Nanobody design against a bacterial DUF4911 domain-containing protein

The target is a bacterial DUF4911 domain-containing protein. The site combines a helical stretch with neighbouring strands and loops.

Target sequence: MKFLTTFKISKGFDGWLQLIDDLQPYMDKYGYKMLFASTNDDETVVYDLGEANDPDMAMKMLSEPDVINMRKEAGVDLESQEVLSTISKHKIW

Starting nanobody: QVQLVESGGGVVQPGRSLRLSCAASGFTFGLIRMGWYRQAPGKQRELVASIYVAINFINYADSVKGRFTISRDNSKNTMYLQMNSLKPEDTAVYYCATVIVEEDDEIIYEHWGQGTQVTVSS

Predicted structure:
């Protein structure tokens, strides 16, 4: 299942990209893959497309104390997270 | 020990509304998903609506989209199903259910309520 999500960040997009690299072991464990990410002009909002092999396991990943702390320390506003849509098809040119 | 108590079922005429409630207690860790399921006589249980708790993402069966609304009150550990524009095809026993994952384990547990009957007939 693919999710188009948005959330606020306070430490810029490069800091958030480092978080995603740091989270790779957790994403591998829980079967989650980042397909693309983007940000607005002042780098305060992220829009990403992720794919979960099992949505229940992806939710378990987000509930892990270490993952919660890593996202907070990277400047993610966890309460701002919103699923904009599930996605059936995507293409990148 | 997880306990789920449904209420709000009944007999109504087509086009009317009902609101189901599910009070949940006894969680130890890892509430992942909450939902409503239904089973009509002679049929298998089917998903009606669910909430992925961590991101508050809601999923509906196609047959109820636009008519049913799931919601929850975190302060009361209560989930609701508002059922509008009811049809005879909605006649079933409605169950609330939760998906819980134990800490340090990948086992997913489903917990079920006793069910509440909804009957839509003239």
């Amino acid at each position: 299942m693919k999710f188009l999500t948005t959330f606020k960040i306070s430490k810029g997009f490069d800091g958030w990209l480092q978080l995603i690299d740091d989270l790779q072991p957790y994403m591998d464990k829980y079967g989650y893959k980042m397909l693309f990410a983007s940000t607005n002009d002042d780098e305060t909002v992220v829009y990403d497309l992720g794919e979960a092999n099992d949505p229940d396991m992806a939710m378990k990943m987000l509930s892990e104390p270490d993952v919660i702390n890593m996202r907070k320390e990277a400047g993610v506003d966890l309460e701002s997270q919103e699923v904009l849509s599930t996605i059936s098809k995507h293409k990148i040119w | 020990q997880v306990q789920l108590v449904e209420s709000g079922g009944g007999v109504v005429q087509p086009g009317r509304s009902l609101r189901l409630s599910c009070a949940a207690s006894g969680f130890t860790f890892g509430l992942i998903r909450m939902g409503w399921y239904r089973q009509a006589p002679g049929k298998q249980r089917e998903l009606v609506a669910s909430i992925y708790v961590a991101i508050n993402f809601i999923n509906y069966a196609d047959s109820v989209k636009g008519r049913f609304t799931i919601s929850r009150d975190n302060s009361k550990n209560t989930m609701y199903l508002q059922m509008n524009s009811l049809k005879p095809e909605d006649t079933a026993v409605y169950y609330c259910a939760t998906v819980i994952v134990e800490e340090d384990d990948e086992i997913i547990y489903e917990h079920w309520g006793q069910g509440t009957q909804v009957t839509v007939s003239s």

Residues are numbered sequentially along each chain, not by an antibody scheme. All structures and binding outcomes here are computed, not measured.

The first step, Y52F+F57Y+D105S, leaves predicted affinity about the same. In CDR2, Phe52 rests on target Pro55 and Met59 as tyrosine does, so that hydroxyl seems dispensable. Tyr57 keeps target Val83 and Thr86 but loses Phe3, while Ser105 in CDR3 gains a backbone hydrogen bond to target Lys60. The starting design remains the running best.

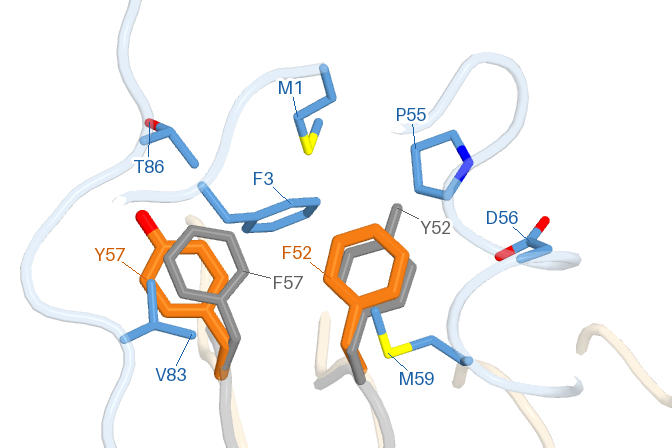
Y52F+F57Y near target Phe3, Pro55, Met59 and Val83, with old side chains gray, new ones orange and target residues blue. Throughout, dashed lines are the polar contacts of just the one model drawn; some don't hold up in repeat predictions, and the text doesn't count them.

In predicted binding, I55W+F57I+E106M is a large step backward, and the nanobody can no longer be placed reliably. Ile55 and Phe57 normally cover target Phe3, Met59, Val83 and Thr86, whereas Glu106 only grazes the target, so the reshaped CDR2 pair is the likelier cause.

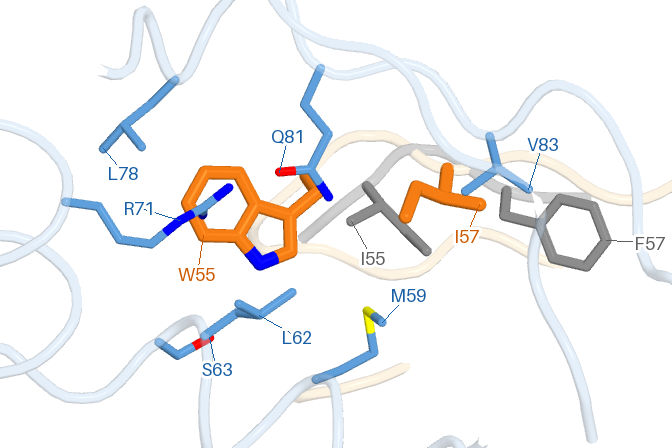
I55W+F57I beside target Met59, Leu62 and Val83.

I107E+I108L seems to help predicted binding and becomes the running best. In CDR3, residue 107 has no lasting target contact in either form, and Leu108 lies against target Asp56 and Met57 just as isoleucine does. The contacts do not explain the gain.

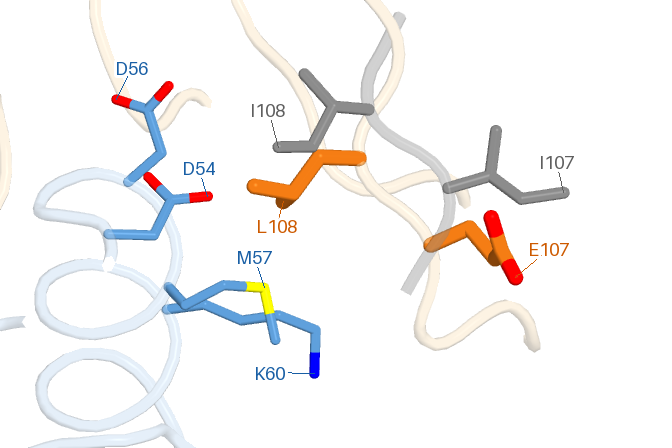
I107E+I108L with target Asp56, Met57 and Lys60.

Engineered into the running best, R33V+I55V+F57M greatly loosens predicted binding. No dependable pose emerges. Valine cannot replace the salt bridge from CDR1 Arg33 to target Asp56, and the other swaps shorten one hydrophobic CDR2 side chain and remove the ring of another. Any of these could matter.

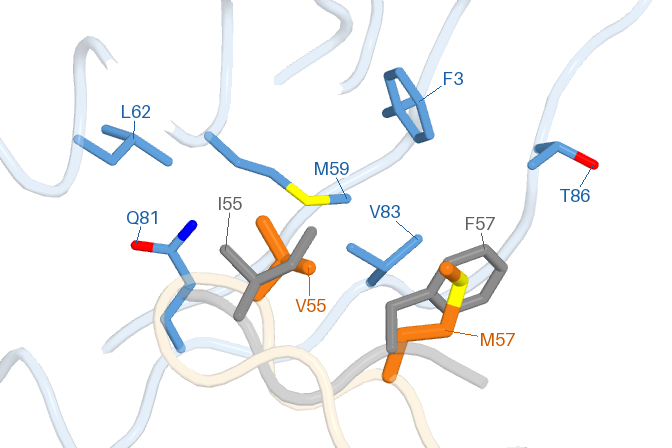
I55V+F57M near target Phe3, Met59 and Val83.

With I32N+R33Y+I55L, the target is expected to find the nanobody a far looser partner. Its placement is again uncertain. Besides giving up the arginine and changing the branching at 55, this step puts a polar amide where CDR1 Ile32 lies against target Asp56, Met59 and Lys60.

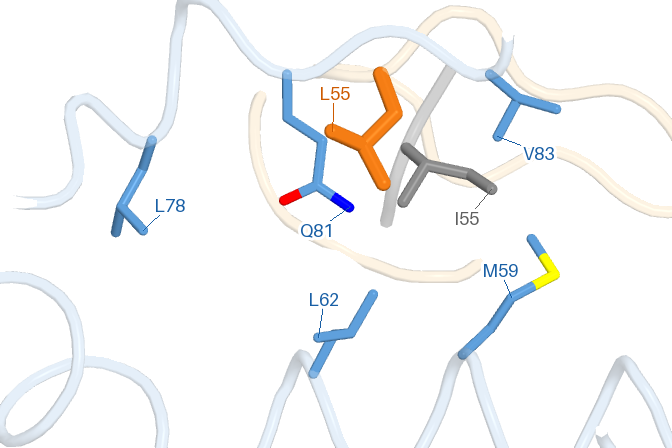
I55L beside target Met59, Leu62 and Val83.

The short version for I32E+Y52K+E106Y: much worse predicted binding. With no trustworthy pose, the reasons are inferred. Two side chains touching hydrophobic target Met59 become charged, one of them an acid beside target Asp56. Tyrosine also cannot keep the salt bridge that Glu106 makes with target Lys29 in the running best.

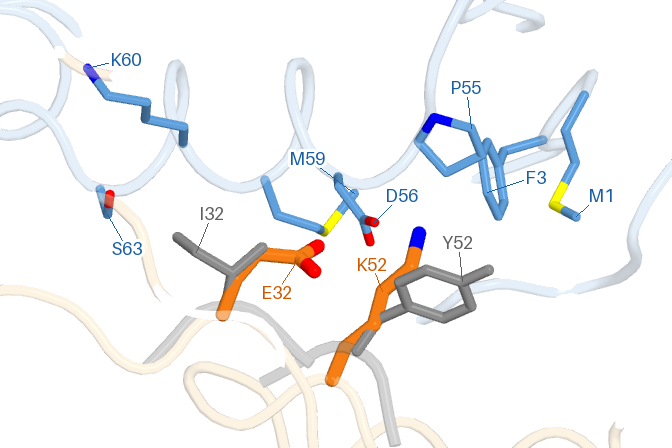
I32E+Y52K laid onto the earlier design's pose, near target Pro55, Asp56 and Met59.

After A54I+V101I+E106D, predicted affinity is higher, and all three swaps carry forward. Ala54 in CDR2 reaches only target Met59, while isoleucine extends to Leu62 and Ser63, plausibly filling space along the helix. Ile101 stays on target Lys60. Residue 106 trades its salt bridge with target Lys29 for a salt bridge and backbone hydrogen bond to Lys60, despite lying near the like charge of target Glu64. Target Lys60 also gains binder Leu108 as a neighbour and loses Ile32.

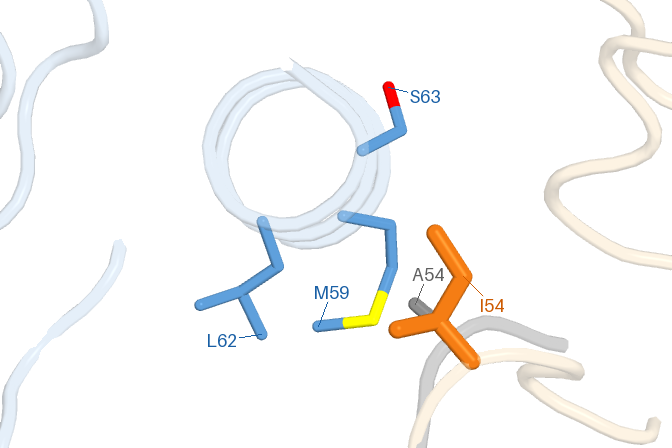
A54I beside target Met59, Leu62 and Ser63.

In modelled binding, R33K+V99T+D106G is a step backward from the running best. Lys33 preserves the salt bridge to target Asp56, but Thr99 in CDR3 only brushes that residue, where valine sits against it. Gly106 keeps the backbone hydrogen bond to target Lys60 and loses the salt bridge, suggesting that the acidic side chain contributes.

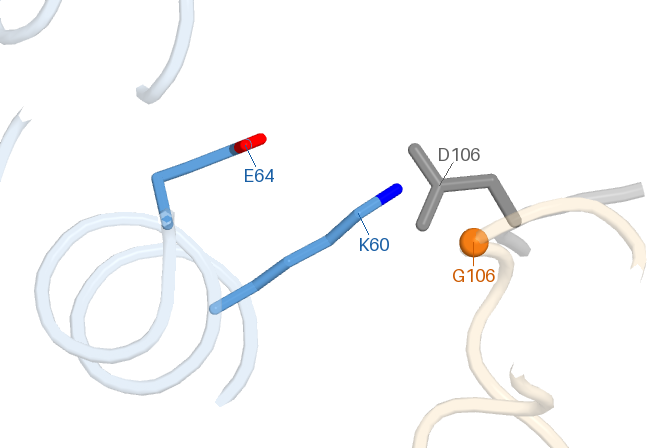
D106G near target Lys60 and Glu64.

I32L+F57S+L108I seems to hurt predicted binding. Leu32 exchanges target Asp56 for Lys60, and Ile108 keeps the same partners as leucine. Small, polar Ser57 retains target Val83 but loses Phe3 and Thr86. Although binder Ile55 picks up Phe3, the missing ring is a plausible cost.

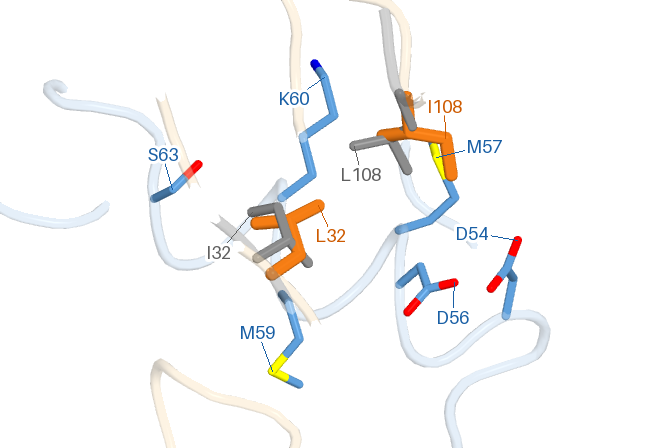
I32L+L108I with target Asp56, Met57, Met59 and Lys60.

Introduced into the running best, Y52G+I101Q sharply loosens computed binding. Gln101 still meets target Lys60, but Gly52 loses target Pro55 and scarcely reaches Met59. The nanobody shifts, and its Ile54 and Ile55 both leave Met59. The ring at 52 may therefore help seat all of CDR2.

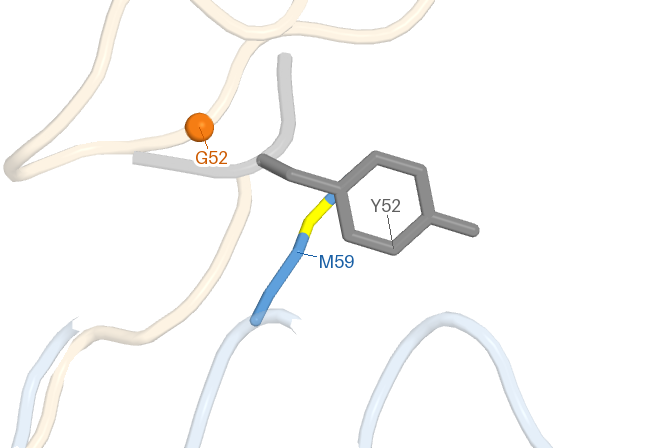
Y52G near target Met59, with the old binder laid onto the new pose.

With M34V+N56K, the target is predicted to find the nanobody a tighter partner, and this becomes the running best. Neither position, in CDR1 and CDR2 respectively, touches the target consistently before or after. Binder Ile55 gains contact with target Phe3, so an indirect effect on loop shape is possible.

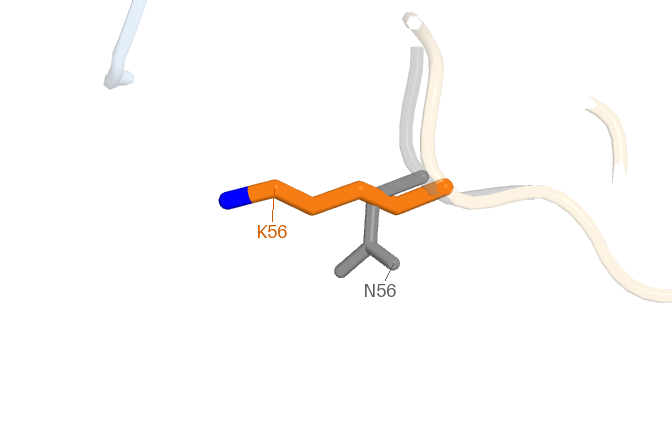
N56K, with no target residue close enough to draw.

The prediction for I32P+V99L+I101F, in short: much worse binding. Leu99 and Phe101 keep their target partners, Asp56 and Lys60, but Pro32 loses Asp56 and hardly meets Met59. Binder Asp106 also loses its backbone hydrogen bond, and Leu108 leaves target Met57. Proline's constrained backbone or the added CDR3 bulk may disturb the fit.

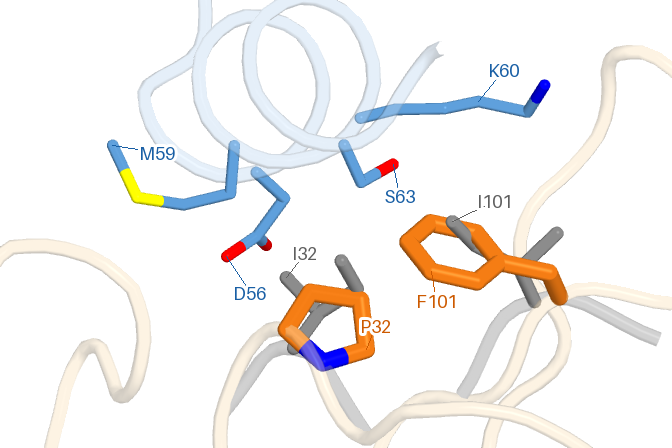
I32P+I101F near target Asp56, Met59 and Lys60.

After I54F+I55Q+E107Q, predicted affinity is far lower. Phe54, though larger, loses target Leu62 and Ser63, and polar Gln55 loses target Phe3. Residue 107 stays marginal. Elsewhere, binder Tyr52 leaves target Met59, and Asp106 turns from target Lys60 to Lys29. The paired isoleucines appear to suit this surface in both shape and hydrophobicity.

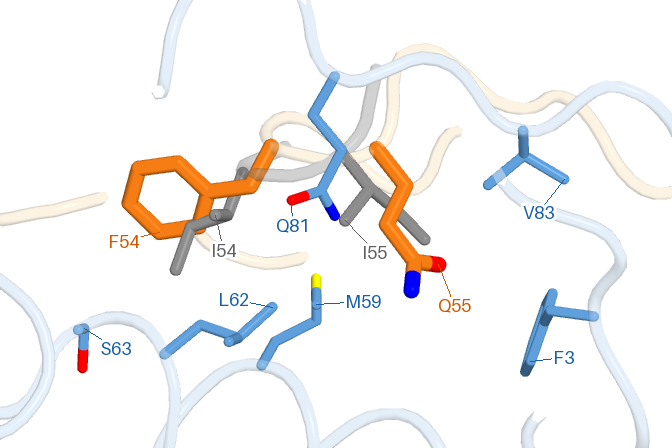
I54F+I55Q with target Phe3, Met59, Leu62 and Ser63.

In predicted binding, D105T+Y109A+E110I is an improvement over the running best and replaces it. None of these CDR3 positions holds a steady target contact, before or after. The swaps remove two negative charges and an aromatic ring, but the contacts offer no explanation.

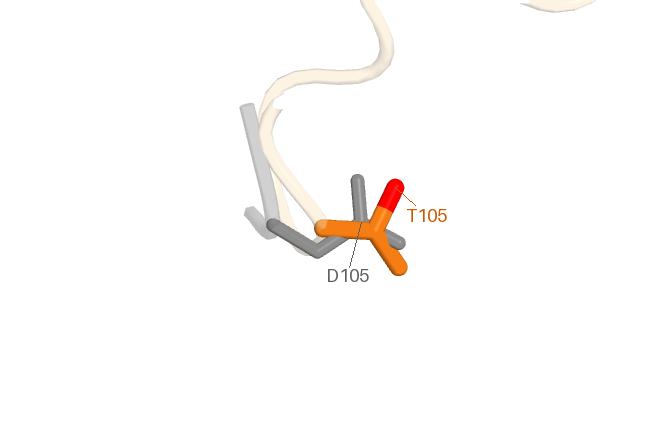
D105T, with no target residue near enough to show.

I54A+I101V+D106G appears to harm modelled binding. Ala54 gives up target Leu62 and Ser63 and only skims Met59. Val101 still touches target Lys60, while Gly106 again forfeits the salt bridge. This supports the earlier gain at these three positions without separating their contributions.

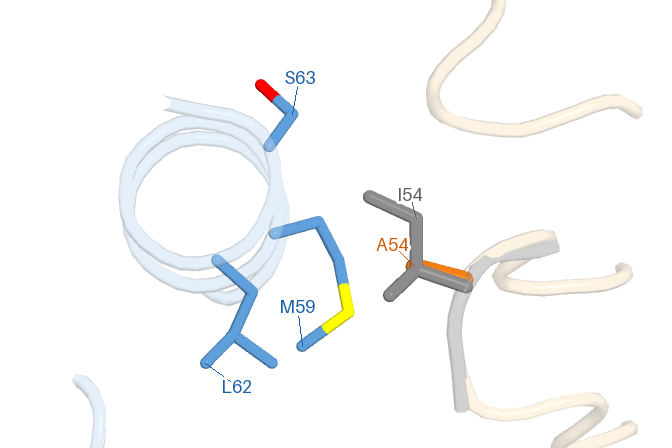
I54A beside target Met59, Leu62 and Ser63.

Built into the running best, I32V+I101K greatly weakens predicted binding. Val32 keeps target Asp56 and Met59, Lys101 adds a hydrogen bond to target Ser63, and binder Lys56 pairs with target Glu79, so lost contacts do not explain the drop. A positive charge against target Lys60 may be costly, as may the smaller side chain at 32.

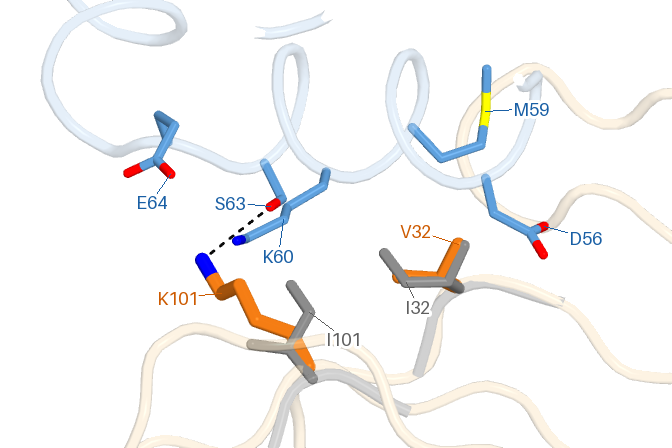
I32V+I101K near target Asp56, Met59, Lys60 and Ser63.

Given Y52H+I101V+D106P, the nanobody is expected to be a much looser partner. His52 hydrogen-bonds to target Asp56 and keeps Met59 but loses Pro55. Val101 stays on target Lys60, and Pro106 retains the backbone hydrogen bond without the salt bridge. The new polar contact apparently does not offset the losses.

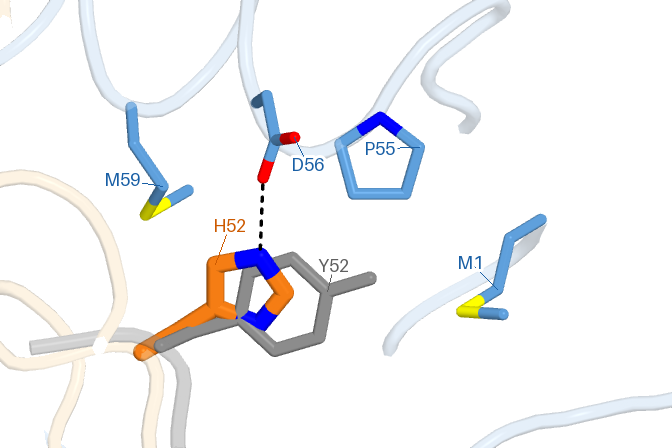
Y52H with target Pro55, Asp56 and Met59.

The short version for I32Y+I55L+K56Q: far worse predicted binding. No reliable pose results. Lys56 has no stable target partner in the running best, so suspicion falls on the bulky ring at 32 and the altered branching at 55, both at positions facing target Met59.

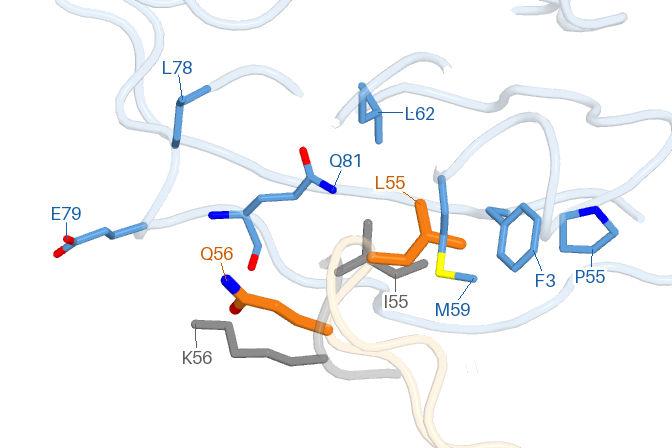
I55L+K56Q near target Phe3, Met59 and Glu79.

The best design overall carries M34V+A54I+N56K+V101I+D105T+E106D+I107E+I108L+Y109A+E110I. It is predicted to bind far better than the start, with moderate confidence in the modelled interface.

Final sequence: QVQLVESGGGVVQPGRSLRLSCAASGFTFGLIRVGWYRQAPGKQRELVASIYVIIKFINYADSVKGRFTISRDNSKNTMYLQMNSLKPEDTAVYYCATVIIEEDTDELAIHWGQGTQVTVSS

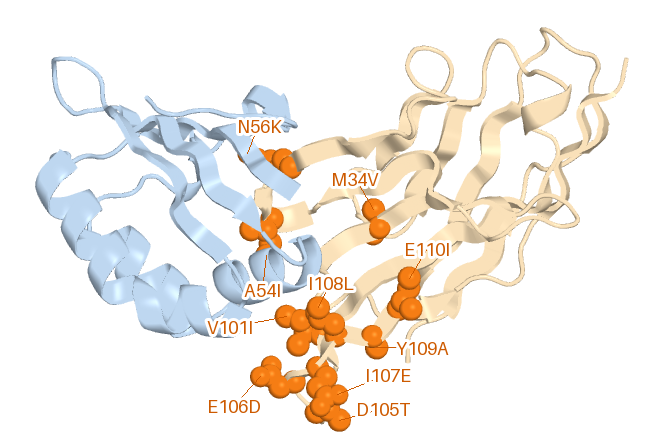
The final complex, with the target pale blue, the binder pale orange and side chains that differ from the start as orange spheres.

The predictions favor a hydrophobic cover around target Met59, formed by binder Ile32, Ile54, Ile55 and a tyrosine or phenylalanine at 52. An aromatic residue at 57 extends that cover onto the target's strands. Alongside it, they favor two charge pairs, binder Arg33 with target Asp56 and binder Asp106 with target Lys60, with the binder's aliphatic Val99, Ile101 and Leu108 lying against the same helix.

The changes to avoid are replacing the isoleucines at binder 32, 54 or 55, removing the six-membered rings at 52 or 57, giving up either salt bridge, and putting a polar, positive or aromatic side chain at 101. Positions without steady contacts appear to offer more room for change. Because every step combines swaps, each preference at a single position remains an inference.